# Design review: an antibody Fv against a Peptococcus simiae thioredoxin family protein

The starting design was a 231-residue antibody Fv, set against a thioredoxin family protein from Peptococcus simiae with loops from both chains in contact.

Starting design: VH: EVKLVESGGGLVKPGGSLKLSCAASGFTSTNSVYSWIRQTPEKRLEWVATIILIWNLTYYPDSVKGRFTISKDNARNTLYLQMSSLRSGDTALYYCTRRSYTRELKIVWGQGTTVTVSS VL: DVLMTQTPLSLPVSLGDQASISCRSSQSLLRKDGYNGLEWYLQKPGQSPKLLIYKASNRLSGVPDRFSGSGSGTDFTLKISRVEAEDLGVYYCFQSKFPPLTFGSGTKLEIK

Target, possibly one domain of the full protein: METVAFSEDYLEGTVLLFFAGEDCGLCNGMRMKTERVLADRDLRLMEVDLAAVPQLRGTFGVFSFPTLLLLQDGRELVRTAGFFDFGPLEKTLDALGL

Predicted starting complex, target first:
């Protein structure tokens, strides 16, 4: 997934944001699983560049890693953290025709 | 339609401070992005600051970071640029801009306000 | 910082000519979704810049179809198929992918 620092890029349409931290043993596994589970969807998937813009953690209320956050036009629809539950996310994507 | 009018420019000595205003008229959505962009005497365009309203999130280039602060007063529908520690290189025509993402990208520019930094 | 290099810096034309303006970026502006973070602006004398093209090739509503943008990655072109007097001014390319956001130095389209 592309790592993106400029949060204006998160505003247009539907985007899925992945948050990882330092010393996060689960993050690589969930990153790979997220890419696999969503491979066939027409969905922008981005990793947030928290090294470049650390305040984005507070901005999106991300208090644990990993976190996966679905936005539409800048508004949060679904989030999951830790061991991701893709059920609600995939239901929401299906409802959006994605 | 949205209209932007800048004010607050003037002559200031190096090391001085100045606060620019950008009055917005018309409807503003929460997913609007406001920026300050300046045009130097050499006609180069330089990005100076951005605020993303829905997240109250600000971005600056290193050249102004720590010296300039962008903010928005939503009650007055007015964007600000607080400038401090001004240098001769900050001399420019300062535009405010609004970007919105409704059906297609819409961008509005004001007419600009001139800041001159000179001894 | 992403350097945006425009050529030519000055482009003298006769009315009715085709004009072609190049913009090159020091890093790829292509996103994985297939769009480029590249915009074209026109600044007429005494006016603020106005957007013509976004995402490298998308013409804004109300912009005449004689304007077209093309290119991807690092190389971009703005073409004007038949220059009219209202097209004269300075054209800037702009990249929106990488902070700090950067403009090209401008291309002045003027009468021979």
């Amino acid at each position: 997934m592309e790592t993106v620092a400029f949060s204006e890029d998160y505003l247009e349409g539907t985007v899925l944001l992945f948050f990882a931290g330092e010393d996060c043993g689960l993050c690589n596994g969930m990153r790979m699983k997220t890419e696999r589970v969503l491979a066939d969807r027409d969905l922008r998937l981005m990793e947030v560049d928290l090294a470049a813009v650390p305040q984005l953690r507070g901005t999106f209320g991300v208090f644990s890693f990993p976190t996966l956050l679905l936005l539409q036009d800048g508004r949060e629809l679904v989030r999951t953290a830790g061991f991701f539950d893709f059920g609600p996310l995939e239901k929401t994507l299906d409802a959006l025709g994605l | 339609e949205v209209k932007l009018v800048e004010s607050g420019g003037g002559l200031v000595k190096p090391g001085g401070s100045l606060k620019l205003s950008c009055a917005a008229s018309g409807f503003t959505s929460t997913n609007s992005v406001y920026s300050w962009i300046r045009q130097t005497p050499e006609k180069r365009l330089e990005w100076v600051a951005t605020i993303i309203l829905i997240w109250n999130l600000t971005y600056y280039p290193d050249s102004v970071k720590g010296r300039f602060t962008i903010s928005k007063d939503n009650a007055r529908n007015t964007l600000y640029l607080q400038m401090s520690s001004l240098r001769s290189g900050d001399t420019a025509l300062y535009y405010c801009t609004r970007r919105s993402y409704t059906r297609e990208l819409k961008i509005v520019w004001g007419q600009g306000t001139t800041v001159t930094v000179s001894s | 910082d992403v350097l945006m290099t425009q050529t030519p810096l000055s482009l003298p034309v006769s009315l009715g000519d085709q004009a072609s303006i190049s913009c090159r970026s020091s890093q790829s502006l292509l996103r994985k979704d297939g769009y480029n973070g590249l915009e074209w602006y026109l600044q007429k004398p005494g006016q603020s810049p106005k957007l013509l093209i976004y995402k490298a090739s998308n013409r804004l509503s109300g912009v005449p179809d004689r304007f077209s943008g093309s290119g991807s990655g690092t190389d971009f072109t703005l073409k004007i198929s038949r220059v009219e007097a209202e097209d004269l001014g300075v054209y800037y390319c702009f990249q929106s992918k990488f902070p700090p956001l950067t403009f090209g130095s401008g291309t002045k389209l003027e009468i021979k």

Every structure and binding verdict here came from computation rather than experiment. Binder residues carry H: for the heavy chain or L: for the light chain, and unprefixed residues belong to the target. Numbering runs sequentially along each chain, without an antibody scheme.

CDR-H2 covered a largely hydrophobic patch, with H:Trp55 lying among Tyr10, Leu11, Phe60 and Leu71. Basic side chains met the target's acidic N-terminal stretch: H:Arg99 paired with Glu8, L:Arg31 with Asp9, L:Lys55 with Glu12 and L:Lys97 with Glu2. H:Tyr59, L:Pro99 and L:Leu101 gathered around Phe6.

1. Together, H:L57M and H:R99D made predicted binding far worse. H:Leu57 had rested against Gln55 and Leu56, while H:Arg99 in CDR-H3 had formed a salt bridge with Glu8. The variant could not be placed reliably, so its contacts were unknown. An aspartate facing Glu8 would plausibly be repelled, but neither replacement was tried alone.

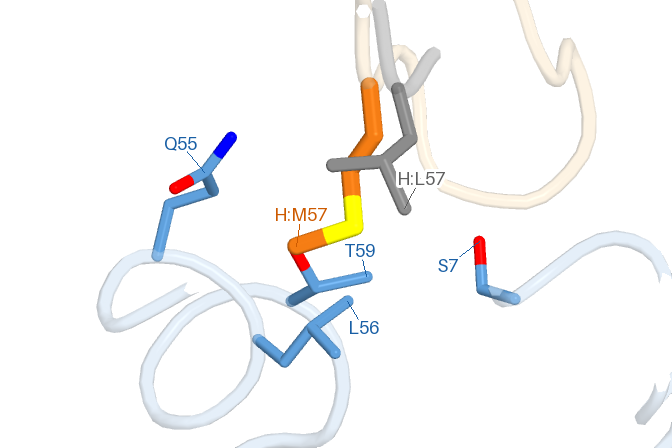
H:L57M laid onto the earlier design's pose, with the old side chain gray, the new one orange, and target Ser7, Gln55, Leu56 and Thr59 blue. Only one of the repeated predictions is pictured each time, with dashes for its possible hydrogen bonds; the text follows the consensus of the predictions, so the two can differ.

2. The H:W55I variant was expected to bind far less tightly than the incumbent, still the starting design. The tryptophan had spanned the hydrophobic patch and hydrogen-bonded to the backbone of Gly74. With isoleucine, no dependable binding arrangement emerged. A short, branched side chain probably could not cover the same surface, and it has no counterpart to the indole's hydrogen-bond donor.

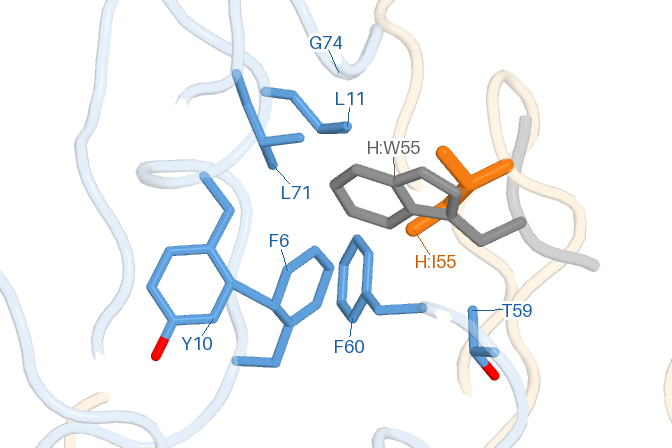
H:W55I among target Tyr10, Leu11, Thr59, Phe60, Leu71 and Gly74.

3. The L:D33Y replacement greatly helped modelled binding and was carried forward. In CDR-L1, the aspartate had only leaned on Arg44. Tyrosine kept that contact and added a hydrogen bond to the backbone of Leu45, in a strand, suggesting that its longer reach suited the site. Across the interface, H:Tyr59 exchanged its hydrogen bonds with Ala5 and Ser7 for one with Glu8.

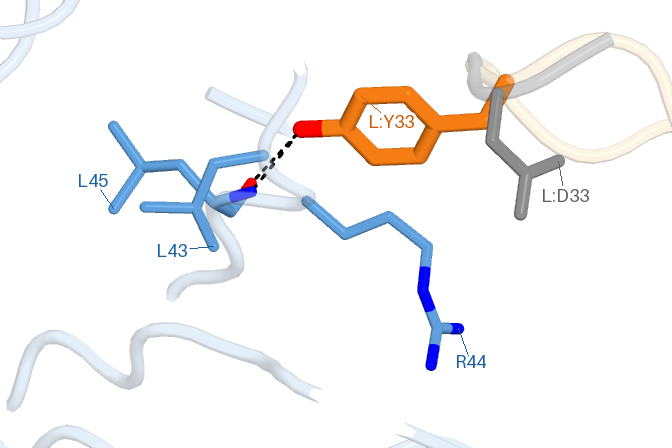
L:D33Y beside target Leu43, Arg44 and Leu45.

4. The complex bearing H:Y59M was predicted to be much looser than the incumbent's. Methionine preserved this CDR-H2 position's contact with Phe6 but lacked the hydroxyl that had bonded to Glu8. H:Ile52 also lost contact with Ser7 and Glu8, and H:Trp55 with Leu71, so the tyrosine may have helped seat the whole loop.

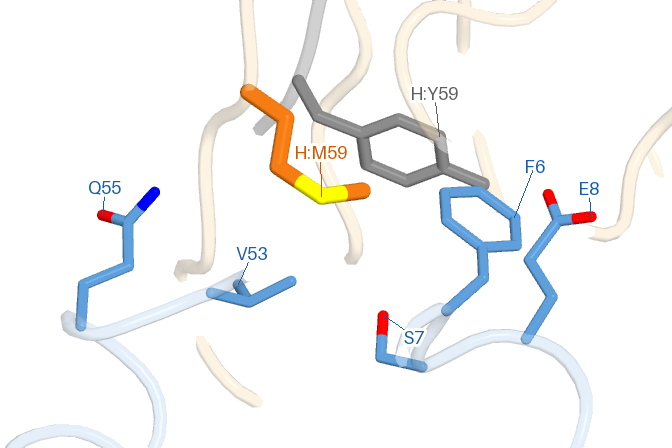
H:Y59M with target Phe6, Ser7, Glu8, Val53 and Gln55.

5. For H:V33A, the computed verdict was weaker binding. Both valine and alanine touched Glu8 from CDR-H1. Elsewhere, H:Tyr59 moved its hydrogen bond from Glu8 to Ser7, and L:Arg31 gained a salt bridge with Glu2. Removing two methyl groups may have slackened the fit around Glu8, although the contacts gave no clear cause.

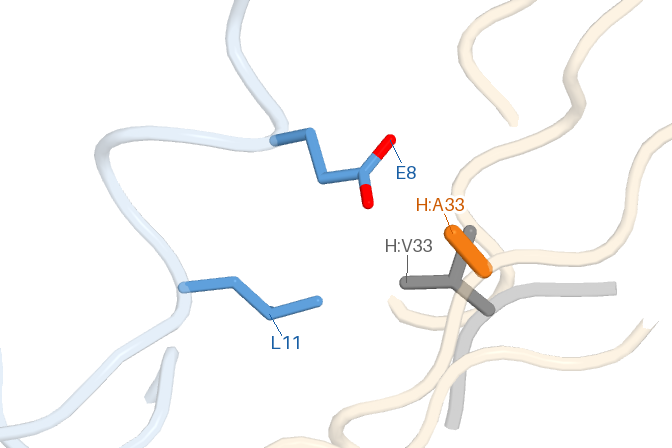
H:V33A near target Glu8 and Leu11.

6. L:S96Q was flagged as probably binding more tightly than the incumbent in the model, and it was kept. Serine in CDR-L3 had only grazed Phe6, whereas glutamine lay against it. The longer side chain presumably filled space beside the ring, an example of how a polar residue can contribute through packing.

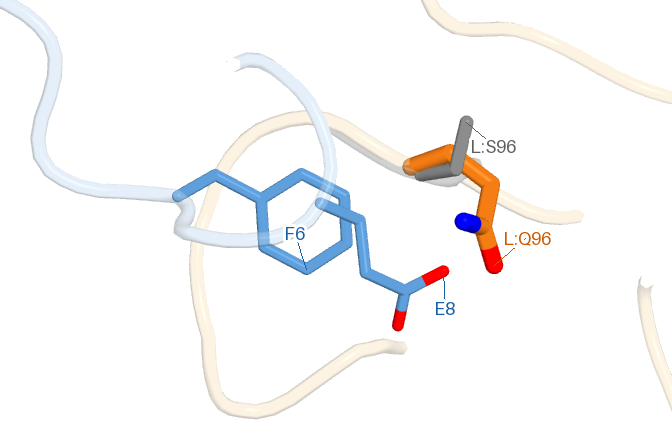
L:S96Q beside target Phe6 and Glu8.

7. H:Y59G made the design a far worse binder in the prediction. Tyrosine had touched Phe6 and bonded to Glu8, while glycine held no lasting contact. L:Gln96 left Phe6 and bonded to Glu8, and L:Lys32 lost its packing against Glu2. Taken with the methionine result, this suggested a need for the ring and its hydroxyl, though glycine's flexibility could also have mattered.

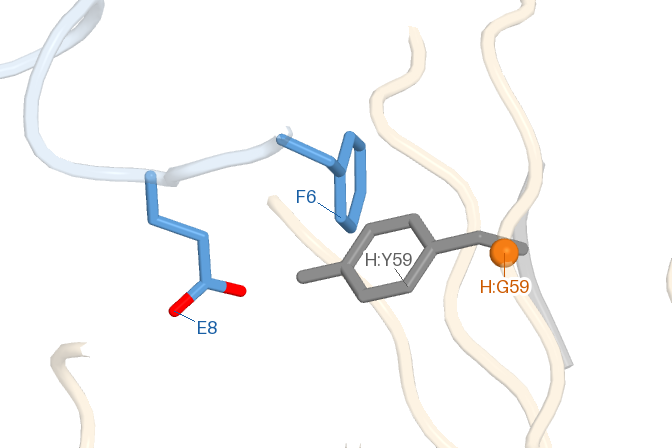
H:Y59G with target Phe6 and Glu8.

8. The variant combining L:R31H and L:Q96R was expected to bind less tightly than the incumbent. L:Arg31 in CDR-L1 had formed a salt bridge with Asp9, and histidine instead touched and hydrogen-bonded to Glu2. L:Arg96 traded the Phe6 contact for a salt bridge with Glu8, while H:Tyr59 shifted its bonds from Glu8 to Ala5 and Ser7. The new charge pair evidently did not cover the losses, but this trial could not divide the blame.

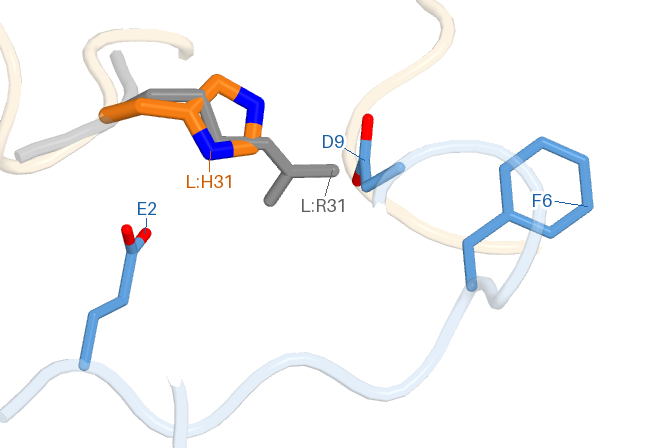
L:R31H near target Glu2, Phe6 and Asp9.

9. Pairing H:S100R with L:R31H helped predicted binding, and both joined the incumbent. Histidine again exchanged the Asp9 salt bridge for packing and a hydrogen bond at Glu2. Neither serine nor arginine at H:100, in CDR-H3, made a persistent target contact. L:Tyr35 gained a hydrogen bond to Arg44 and L:Pro99 reached Ala5, while H:Tyr59 lost Phe6. The new arginine might have restored positive charge near an acidic surface, but neither replacement could be credited separately.

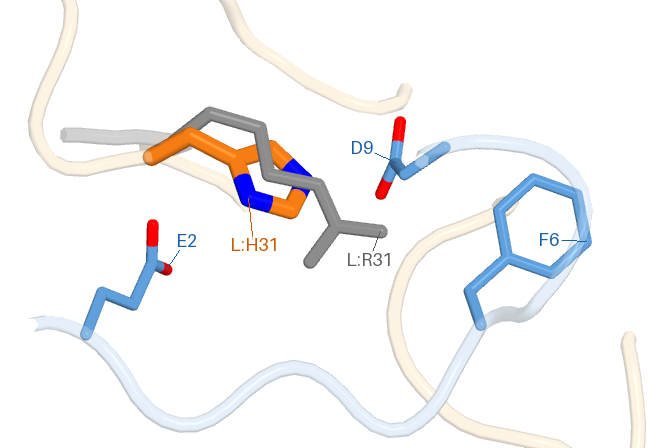
L:R31H with target Glu2, Phe6 and Asp9.

10. With L:L30I, the modelled complex was much looser than the incumbent's. Both side chains merely brushed Glu2, so direct contact did not explain the result. L:Tyr35 lost its hydrogen bonds to Asp9 and Arg44, and L:Lys55 its salt bridge with Glu12, although L:Tyr33 gained contact with Met46. Branching closer to the backbone may have altered how CDR-L1 sat.

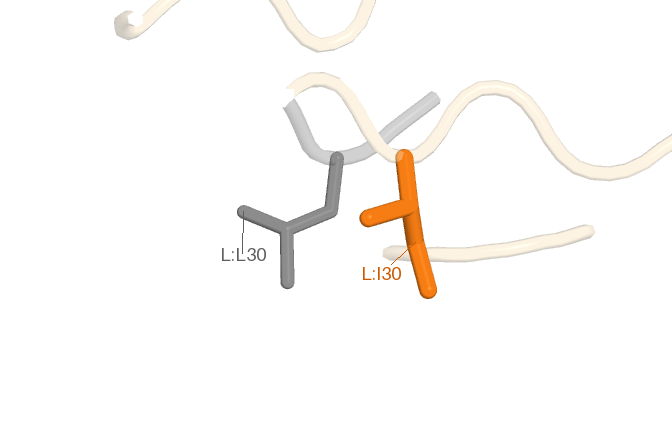
L:L30I, with no target residue close enough to be drawn.

11. The computed verdict on L:Q96R alone was strongly destabilizing for binding. As in trial 8, arginine gave up Phe6 for a salt bridge with Glu8, and H:Tyr59 lost its Glu8 bond, turning to Phe6 and the backbone of Ala5 and Ser7. L:Tyr35 also lost its bond to Asp9. Glu8 already had H:Arg99, H:Tyr101 and H:Tyr59 as partners, so another arginine probably competed for an occupied site.

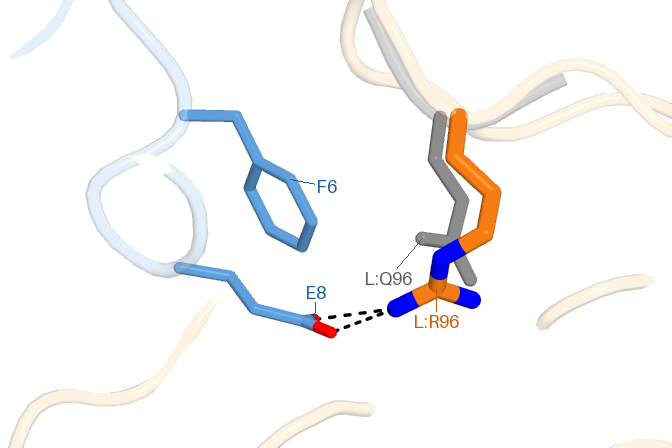
L:Q96R beside target Phe6 and Glu8.

12. L:K32S with L:Q96R was flagged by the prediction as probably looser than the incumbent. In CDR-L1, L:Lys32 had lain against Glu2 and bonded to it through its own backbone. Serine kept that bond and added one from its side chain, but lost the packing. Arginine again swapped Phe6 for Glu8, and the hydrogen bonds from H:Tyr59 to Glu8, H:Trp55 to Gly74 and H:Thr58 to Gln55 disappeared. Those CDR-H2 losses may have outweighed the new polar contacts.

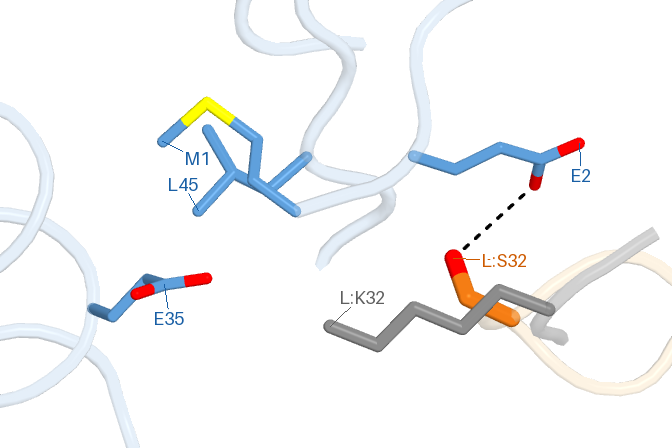
L:K32S near target Met1, Glu2, Glu35 and Leu45.

13. L:K32S and L:P99L together made computed binding worse. Serine retained the lysine's Glu2 contacts and added a hydrogen bond. In CDR-L3, proline had touched both Ala5 and Phe6, whereas leucine reached only Phe6. L:Gln96 gained a bond to Glu8 as H:Tyr59 lost its own, and L:Tyr35 lost its bond to Asp9. The fit around the target's N-terminal stretch may have suffered, with each replacement's share uncertain.

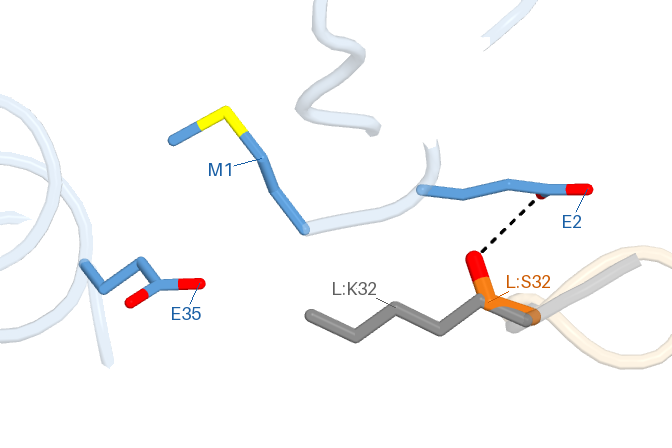
L:K32S with target Met1, Glu2 and Glu35.

14. The variant with only L:K32S was expected to bind far less tightly than the incumbent. Serine again kept the Glu2 contacts and added a hydrogen bond, but L:Tyr35 lost its bond to Arg44 and L:Pro99 its contact with Ala5. Lysine's length and charge probably suited this acidic region, even without a salt bridge. The pairs in trials 12 and 13 had fared less badly, so the effects did not simply add.

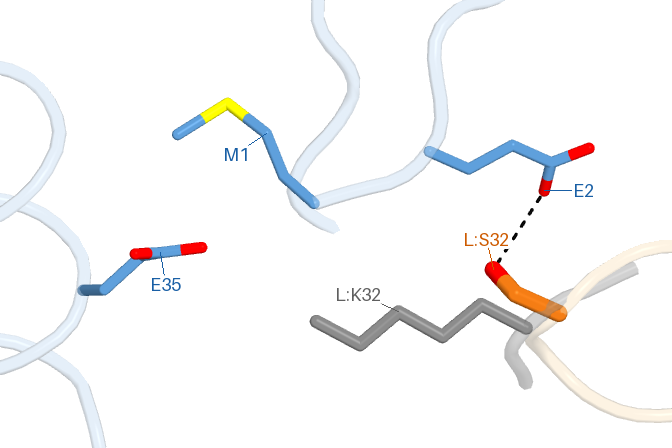
L:K32S beside target Met1, Glu2 and Glu35.

15. Combining H:V33A with L:K32S severely hurt predicted binding. Alanine scarcely reached Glu8, where valine had packed, and serine behaved as in trial 14. H:Ile52 lost its packing against Glu8, L:His31 its packing against Glu2, and L:Tyr35 its bond to Arg44. Each shortening had been unfavorable alone, and together they appeared to thin the interface on both chains.

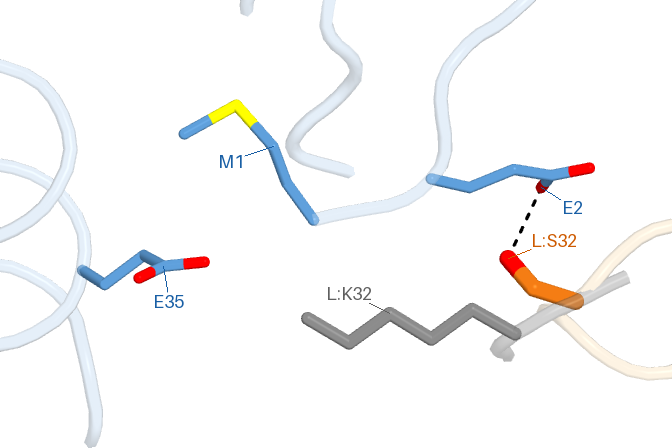
L:K32S near target Met1, Glu2 and Glu35.

16. The complex bearing H:V33L was modelled as much looser than the incumbent's. Leucine kept valine's contact with Glu8 and added Leu11. However, H:Tyr101 lost Leu11, H:Ile52 lost Glu8, and H:Tyr59 moved its hydrogen bond from Glu8 to Ser7. The extra bulk likely displaced its neighbors. Since alanine had also fared poorly, the space seemed sized for valine.

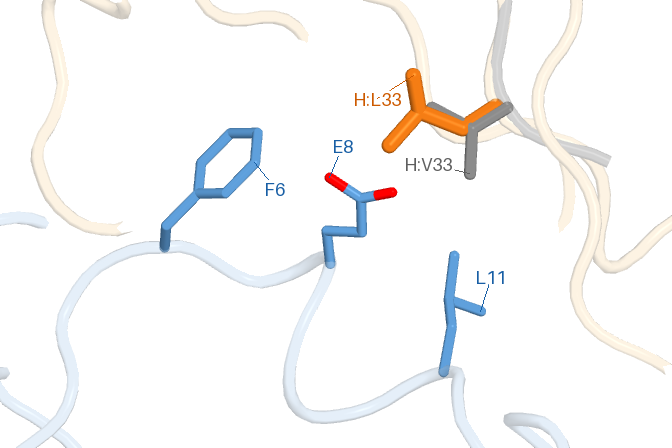
H:V33L among target Phe6, Glu8 and Leu11.

17. For L:K32S with L:Y35H, the computed verdict was a large loss of binding. Serine made its two hydrogen bonds to Glu2 without the lysine's packing. L:Tyr35 in CDR-L1 had bonded to Asp9 and Arg44 and rested against the latter, while histidine kept no stable contact. It was probably too short to span those partners, but L:K32S alone had also been very costly, leaving the histidine's share unknown.

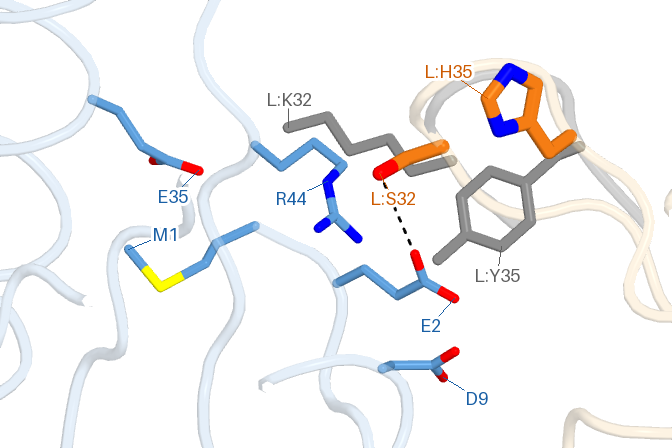
L:K32S and L:Y35H with target Met1, Glu2, Asp9, Glu35 and Arg44.

The best design overall came from trial 9 and carried L:D33Y, L:S96Q, L:R31H and H:S100R. It was predicted to bind far better than the starting design, and its interface was modelled with confidence.

Final design: VH: EVKLVESGGGLVKPGGSLKLSCAASGFTSTNSVYSWIRQTPEKRLEWVATIILIWNLTYYPDSVKGRFTISKDNARNTLYLQMSSLRSGDTALYYCTRRRYTRELKIVWGQGTTVTVSS VL: DVLMTQTPLSLPVSLGDQASISCRSSQSLLHKYGYNGLEWYLQKPGQSPKLLIYKASNRLSGVPDRFSGSGSGTDFTLKISRVEAEDLGVYYCFQQKFPPLTFGSGTKLEIK

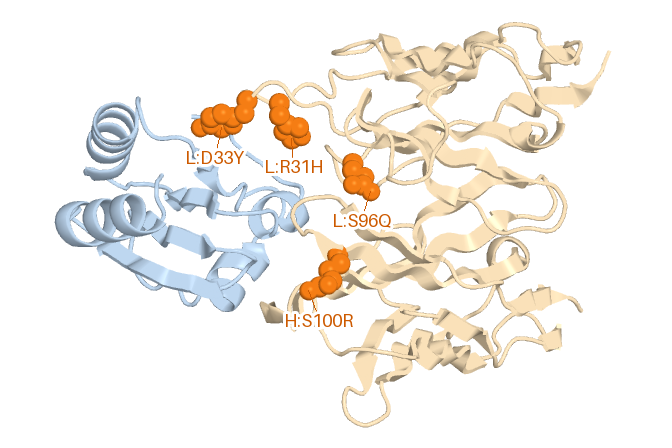
The whole final complex, with the target pale blue, the binder pale orange and the side chains that differ from the start as orange spheres.

On the heavy chain, the predictions favored tryptophan at H:55 to cover the hydrophobic patch, tyrosine at H:59 and a valine-sized side chain at H:33. H:Arg99 and H:Tyr101 completed the group around Glu8, though neither was tested alone. On the light chain, they favored tyrosine at L:33 to reach Arg44 and the Leu45 backbone, glutamine at L:96 against Phe6, lysine at L:32 beside Glu2, and leucine at L:30, apparently as loop support. L:His31 and H:Arg100 were supported only as a pair, and the case for keeping H:Leu57, L:Tyr35 and L:Pro99 rested on their contacts and on combined replacements.

The predictions argued against shrinking the CDR-H2 aromatics, resizing H:33, directing a second arginine at Glu8 from L:96, or trading L:Lys32 for serine. An extra hydrogen bond or salt bridge was often not enough when neighboring contacts were lost with it.